Q: Which surface of the target does this minibinder cover? The target is a Peptidase G2 IMC autoproteolytic cleavage domain-containing protein from Leisingera, and the binder has 63 residues.

Target sequence: MAGSTAGCATSVVLEGGKIRAAKAGEEPIGVISANPAVVGDGDMDGWKHRWLRDPYGTLLRDADGRPQQNPAYDASRAYVPRAQRPEWALVGLVGKLRLRQGQPAGARWIRMRQAGPQIAEWLVR

Starting binder: DDIELKVDIKGDEKKIIIKDGDNKIIIIVKGDTAKIFTDKDGKISFKIPLNKDFIAIYFKFNP

Backbone model:
């Protein structure tokens, strides 16, 4: 059997600052998502790299109207969008997200509807 | 490790604190909404209705 492979719509836990697939009985922190648009599009500048954005992708601005820069941004590094790097995954922590059947769900999560043969839509809270 | 995540639940409020070096993000989930606070002053950046949207952050896989 291959090792734990966490893909889209898989619930995950945080262990040592990194994620892995959640096991039965564990409380997941969230679900891997393939939809980066809600977080402000990690493909162009990454949420951790340059500009802060709301969940609709709109730049956050200060009182003078200037874009707010992510404090973790490091201009000295060549940027490769995290969606293109296999060691990174976008994890939905709260909100309406899809979860594969059989994946552990958080105790406070609410199943909303069937979204496909083996995928349901959940409110991750 | 690089990313710290702390979850605190009190009543119907869930507080998620994410630290990545000097970068700090706080998500407060209450009822049908979430509020996100960014930067060191903890000012509100925006809020979302949970039934329409989600909040997501990049993490690395455990090797």

A: It covers a largely hydrophobic stretch of strands and their neighbouring loops. Binder residues 53 to 61 run alongside target Glu87 to Lys96, pairing through backbone hydrogen bonds. Every structure and binding outcome here comes from computation rather than experiment.

Q: Each mutant builds on the incumbent, the best design so far. What does V29A+A34L do to the starting binder?

A: It is predicted to be severely damaging. Binder Val29 rests against target Val94, while binder Ala34 has no steady target contact. The mutant cannot be placed reliably, so lost packing and crowding within the binder are only possibilities. The start remains the incumbent.

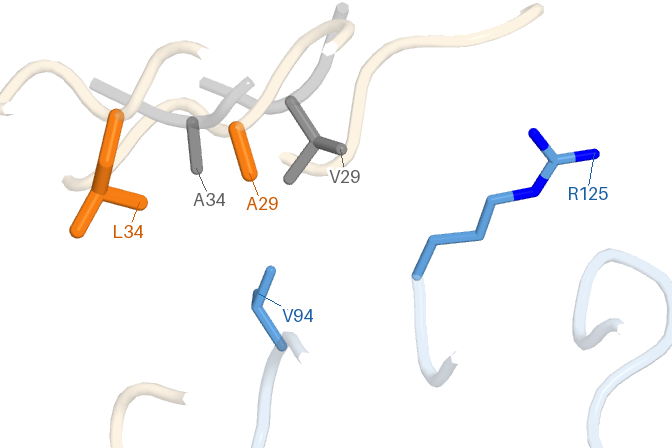
V29A+A34L near target Val94 and Arg125, with old side chains gray, new ones orange and target residues blue. Only one of the repeated predictions is pictured each time, with dashes for its possible hydrogen bonds; the text counts only contacts that most of the models share.

Q: What about L50I?

A: Predicted binding is weaker, so the leucine stays. In this binder loop, isoleucine keeps the packing with target Val94 and the backbone bond to Lys96, but trades target Gly95 for Leu123. Binder Asp53 loses its own backbone bond to target Lys96, suggesting that the different branching disturbs the loop.

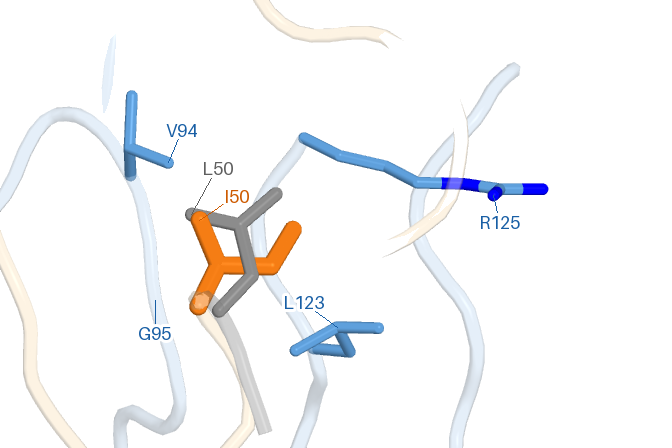
L50I beside target Val94, Gly95 and Leu123.

Q: How does K14R+N51E+A56V+N62D fare?

A: It is dropped, with a large predicted loss. In the incumbent, binder Lys14 touches target Arg125, Asn51 bonds to target Lys96, Ala56 meets target Leu90, and Asn62 bonds to target Glu15. Aspartate might repel that glutamate and valine might crowd the strand, but there is no dependable mutant pose to check.

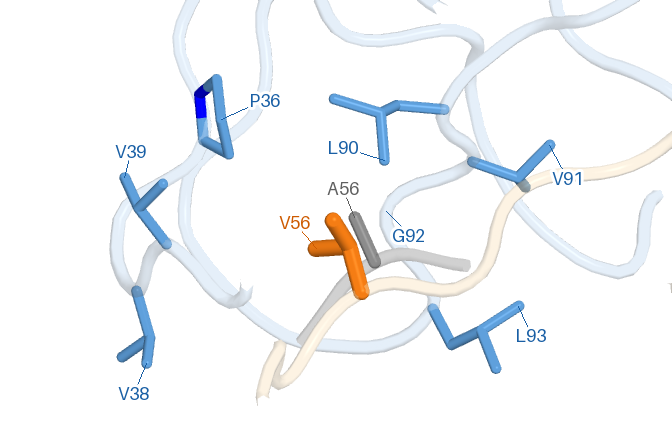
A56V among target Pro36, Val38 and Leu90.

Q: And L5A+K60F+F61V+N62R?

A: Predicted affinity decreases sharply, and the incumbent stands. The edits shrink binder Leu5, which touches target Ile29, and binder Phe61, which nestles among target Ile19, Ile32 and Trp88. They also replace two neighbours of target Lys18. Lost hydrophobic packing is plausible, though no convincing complex emerges.

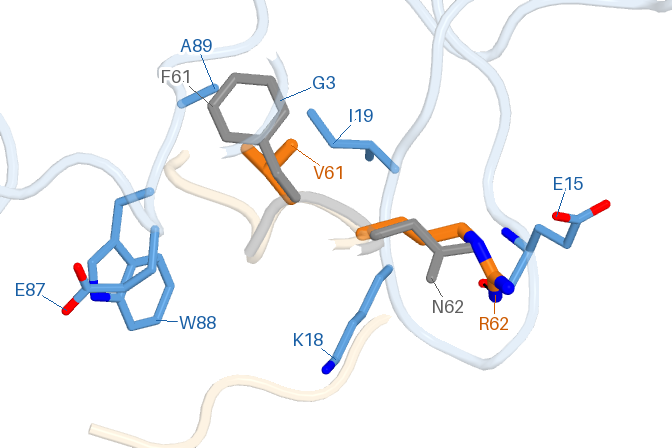
F61V+N62R near target Glu15, Lys18, Ile19 and Trp88.

Q: What happens with D20K+I25L+T38V+F59Y?

A: This is a predicted loss and is not kept. Binder positions 20, 25 and 38 have no steady target contact before or after. Tyr59, like the phenylalanine, sits among target Leu14, Ile19, Ile29 and Val91. Its hydroxyl may be costly to bury there, but the contacts do not settle the cause.

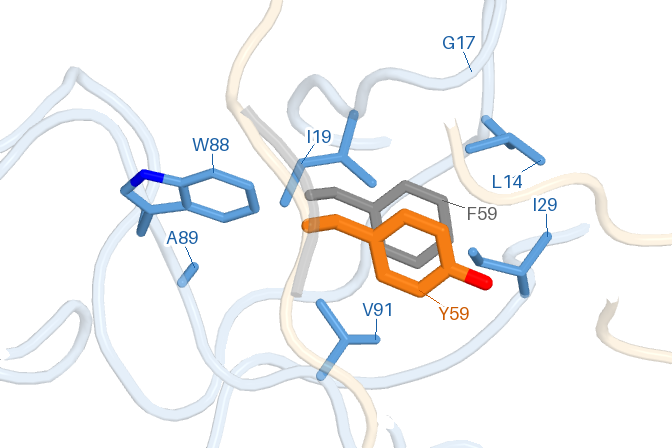
F59Y among target Leu14, Ile19, Ile29 and Val91.

Q: What of N23S+I55D+I57Y+N62G?

A: It is predicted to be tolerated, without displacing the incumbent. The pose shifts: binder Tyr57 takes over the backbone bonds to target Leu93 and Val94 from position 55, which now pairs with target Lys96. Binder Gly62 lacks the old bond to target Glu15, and Ser23 only grazes the target. New salt bridges from binder Asp1 to target Arg82 and Arg85 may offset the losses.

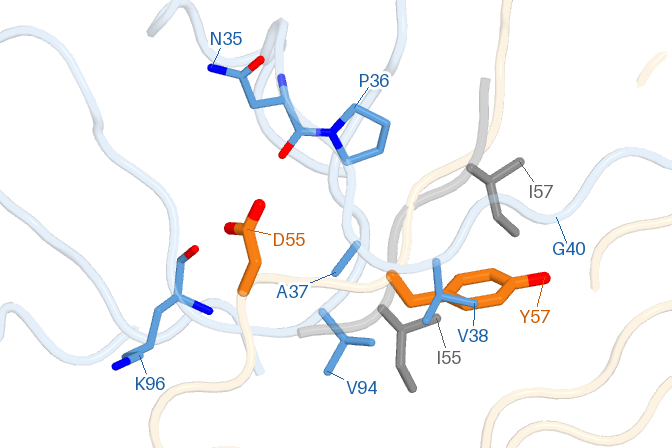
I55D+I57Y near target Val38, Gly40, Val94 and Lys96, with the old binder laid onto the new pose.

Q: And I57Y alone?

A: Predicted affinity increases, making this the incumbent. Binder Ile57 leans on target Leu93; the tyrosine instead lies against target Gly40 and hydrogen bonds to the Gly42 backbone, while keeping the strand pairing with Val91. A ring with a polar tip seems to suit this glycine-rich loop. Binder Ile3 also gains contact with target Trp88, and binder Asp20 forms a salt bridge with target Arg82.

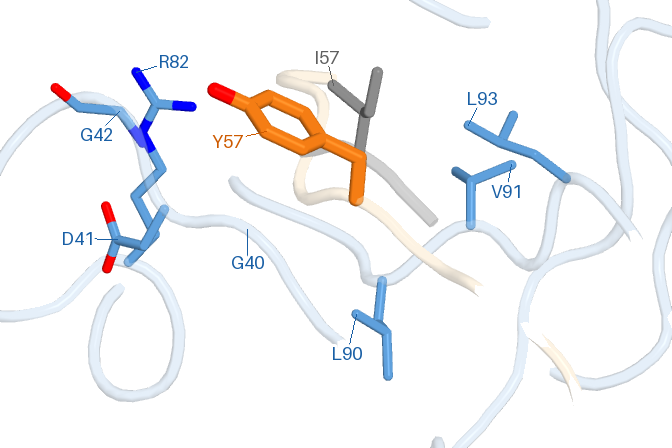
I57Y beside target Gly40, Gly42 and Val91.

Q: What does K40D do?

A: It is predicted to be damaging, so the lysine stays. Neither residue in this binder loop steadily touches the target. Binder Ile3 loses target Trp88 while other contacts form, leaving no clear explanation.

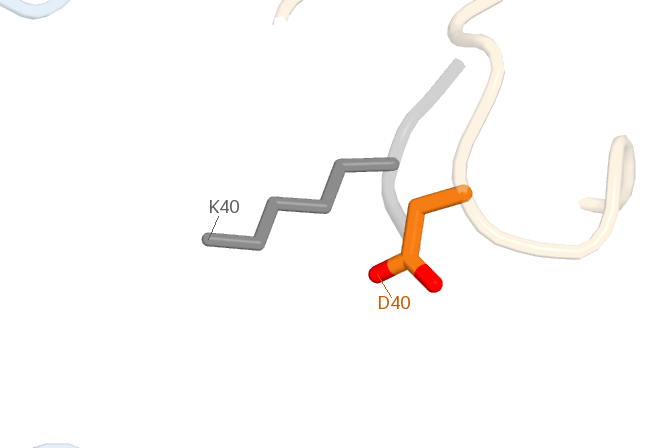
K40D, with no target residue close enough to draw.

Q: How about F59L?

A: Predicted binding is much weaker, and the edit is discarded. Binder Phe59 spans target Leu14, Ile19, Ile29, Val91 and Leu93, whereas leucine reaches only Ile19 and Val91. The backbone bond to target Ala89 survives, but the pose shifts. This hollow apparently needs the broader ring to fill it.

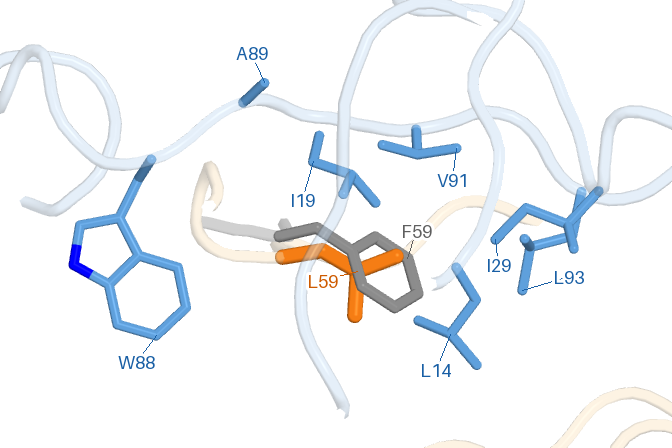
F59L among target Leu14, Ile19, Ile29, Val91 and Leu93.

Q: Where does D2N+I3E+D20Q+K52R land?

A: It brings a large predicted loss, so the incumbent holds. Binder positions 2 and 20 lose their salt bridges to target Lys18 and Arg82, and position 3 leaves target Trp88. In the shifted pose, binder Arg52 touches target Ala37 and bonds to the backbone of Lys96, which the lysine only brushes. That seemingly cannot compensate.

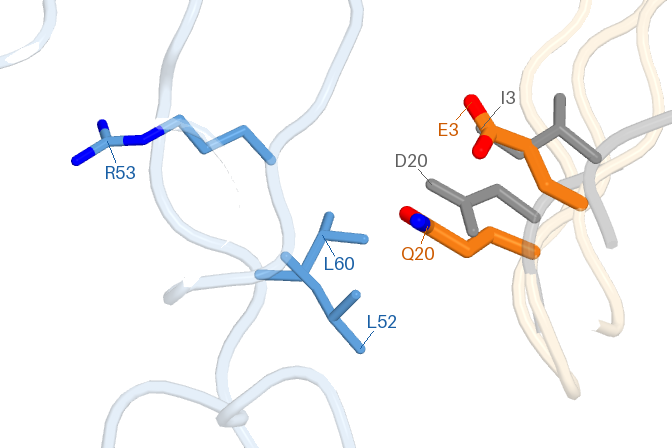
I3E+D20Q with target Leu52, Arg53 and Leu60, the old binder laid onto the new pose.

Q: And G31E+L50Q+A56W+F59Y?

A: Predicted affinity decreases steeply, and nothing carries forward. In the incumbent, binder Gly31 skims target Arg125, Leu50 covers target Val94, Ala56 fits against target Pro36 and Leu90, and Phe59 fills its hollow. Added bulk or polarity could spoil these fits, but the mutant has no trustworthy pose.

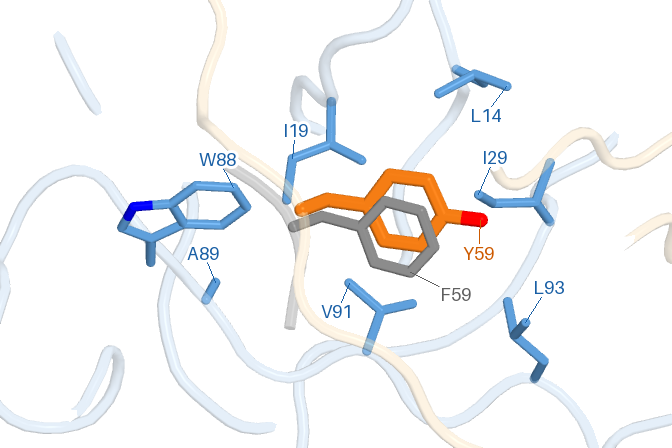
F59Y near target Ile19, Ile29, Val91 and Leu93.

Q: What does A56L do by itself?

A: It is predicted to be strongly damaging, so the alanine stays. Binder Ala56 makes backbone bonds to target Val38 and Gly40. Leucine adds contact with target Val91 and Gly92, but loses the Val38 bond as the binder moves. The larger side chain probably prevents the backbones from fitting closely.

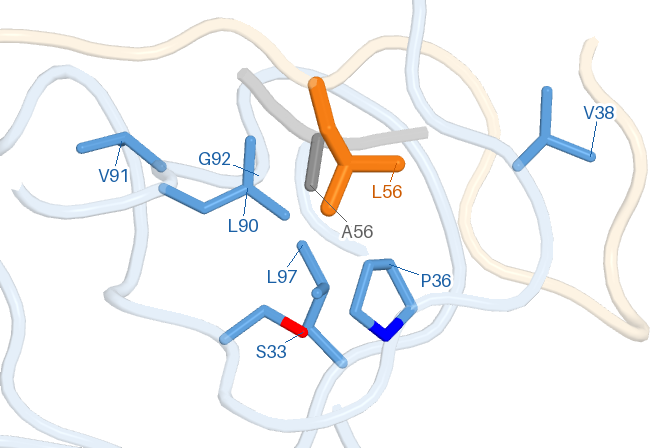
A56L among target Pro36, Val38, Leu90 and Gly92.

Q: What about D53E?

A: The predicted loss is large, and the edit is dropped. Binder Asp53 sits against target Ala37 and bonds to the Lys96 backbone, while glutamate makes only glancing contacts. The salt bridge to target Arg82 disappears too. Since the charge is unchanged, side-chain shape may be what matters in this loop.

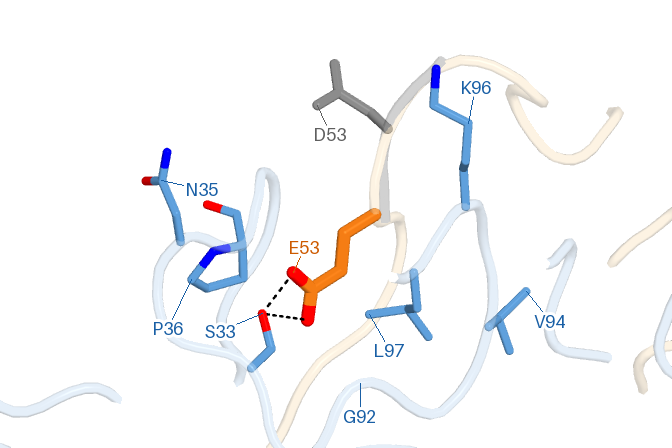
D53E near target Asn35, Val94 and Lys96.

Q: How does L50I+F54H fare?

A: The pair is predicted to be advantageous and joins the incumbent. Binder His54 keeps the phenylalanine's packing with target Pro36, Gly95 and Leu97, adding hydrogen bonds to target Ser33 and the Lys96 backbone. Binder Ile50 adds target Leu123. Because L50I alone is a predicted loss in the starting binder, the polar ring is the likelier contributor, though F54H is never assessed alone.

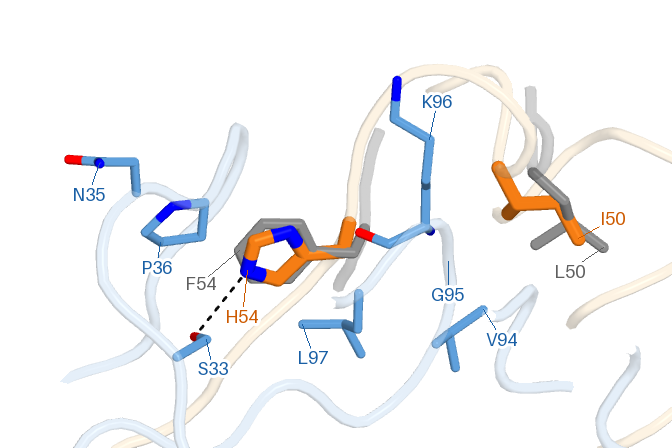
L50I+F54H near target Ser33, Pro36, Val94 and Lys96.

Q: And N51Y?

A: Predicted binding is essentially unchanged, so the asparagine stays. Either residue in this binder loop only brushes target Lys96, Met112 and Leu123, apparently offering the ring little to grip.

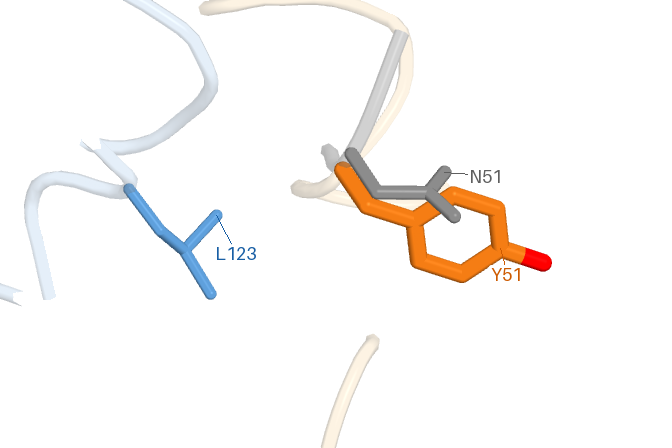
N51Y beside target Leu123.

Q: What comes of D20E+D53H+Y58T+N62Q?

A: Predicted binding is stronger, and this mutant becomes the incumbent. Binder Thr58 gives up the tyrosine's contacts with target Val39, Trp88 and Ala89 but hydrogen bonds to Arg82. Binder Glu20 keeps the salt bridge to that arginine and reaches target Gly42. Binder Gln62 adds bonds to the backbone of target Glu15 and Lys18, while binder His53 preserves the aspartate's contacts. Better polar pairing is a reasonable inference, but no single edit can take the credit.

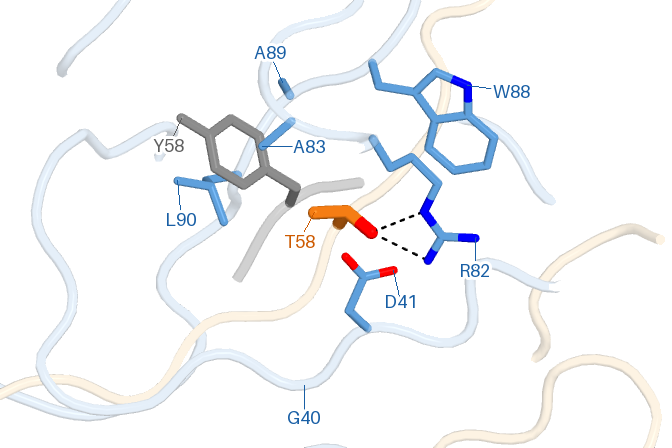
Y58T near target Arg82, Ala83, Trp88 and Leu90.

Q: What about V7I+F61L?

A: It is predicted to be tolerated, and the incumbent stays. Binder position 7 has no steady target contact either way. Leu61 loses the ring's contacts with target Ala6, Ile32 and Trp88 but keeps Ile19, Glu87 and Ala89, which appears to be enough.

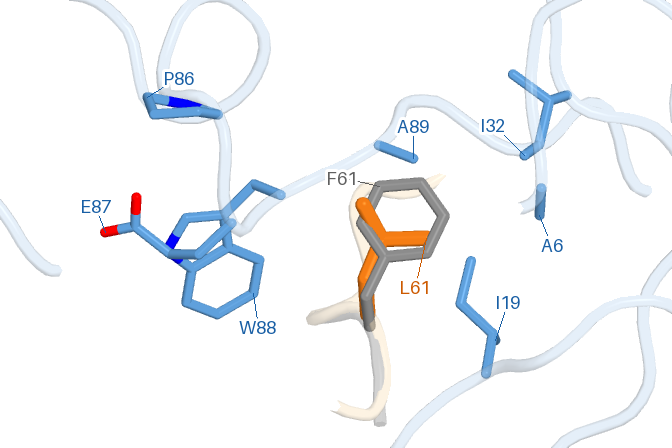
F61L among target Ile19, Ile32, Glu87 and Ala89.

Q: And D2K+D39N?

A: Predicted affinity holds about level, and neither edit is adopted. Binder Lys2 gives up the aspartate's salt bridge with target Lys18 and merely grazes Gly16. Binder position 39 remains without steady contact. That bridge seems to contribute little.

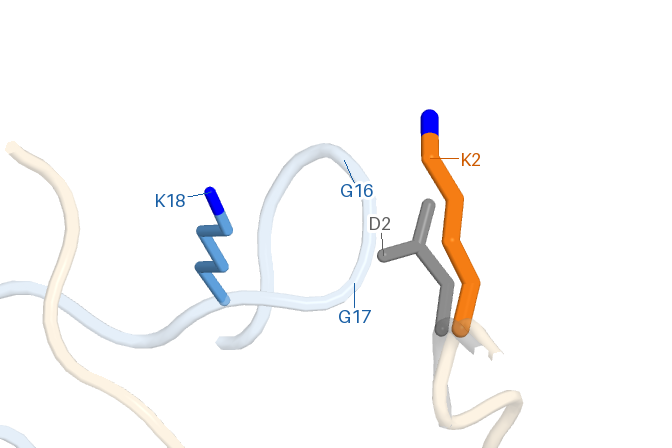
D2K near target Gly16, Gly17 and Lys18.

Q: Which design is best overall?

A: It is the one carrying D20E+L50I+D53H+F54H+I57Y+Y58T+N62Q. Its predicted binding is far stronger than the starting binder's, and its interface is modelled with confidence.

Final binder: DDIELKVDIKGDEKKIIIKEGDNKIIIIVKGDTAKIFTDKDGKISFKIPINKHHIAYTFKFQP

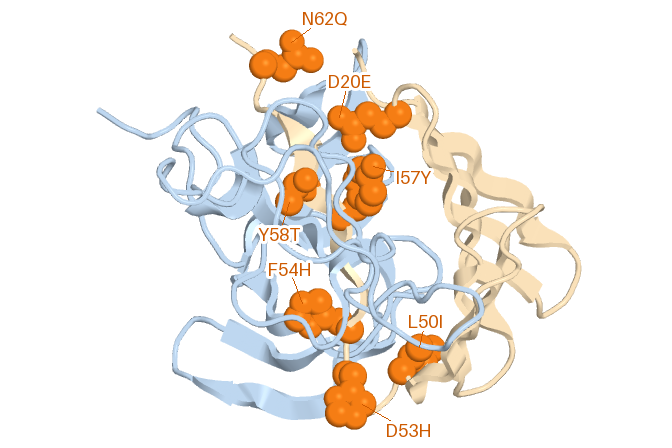
The whole final complex, with the target pale blue, the binder pale orange and side chains that differ from the start as orange spheres.

Q: So what does this target want from a binder?

A: The predictions favor an interface carried by binder residues 53 to 62, whose backbone pairs with the target around Val91, Val38 and Ile19. They prefer a small alanine at binder position 56, tyrosine at 57 to reach the target's glycine-rich loop, and phenylalanine at 59 to fill the hydrophobic hollow. Position 61 accepts phenylalanine or leucine.

Around that core, the favored binder has hydrophobic Ile50, His53 in the loop, hydrogen-bonding His54 and Gln62, and Thr58 with acidic Glu20 facing target Arg82, although these are supported only in combination. The predictions argue against bulk at binder position 56, leucine at 59, glutamate at 53, aspartate at 40, and stripping the contacts of positions 2, 3 and 20 together.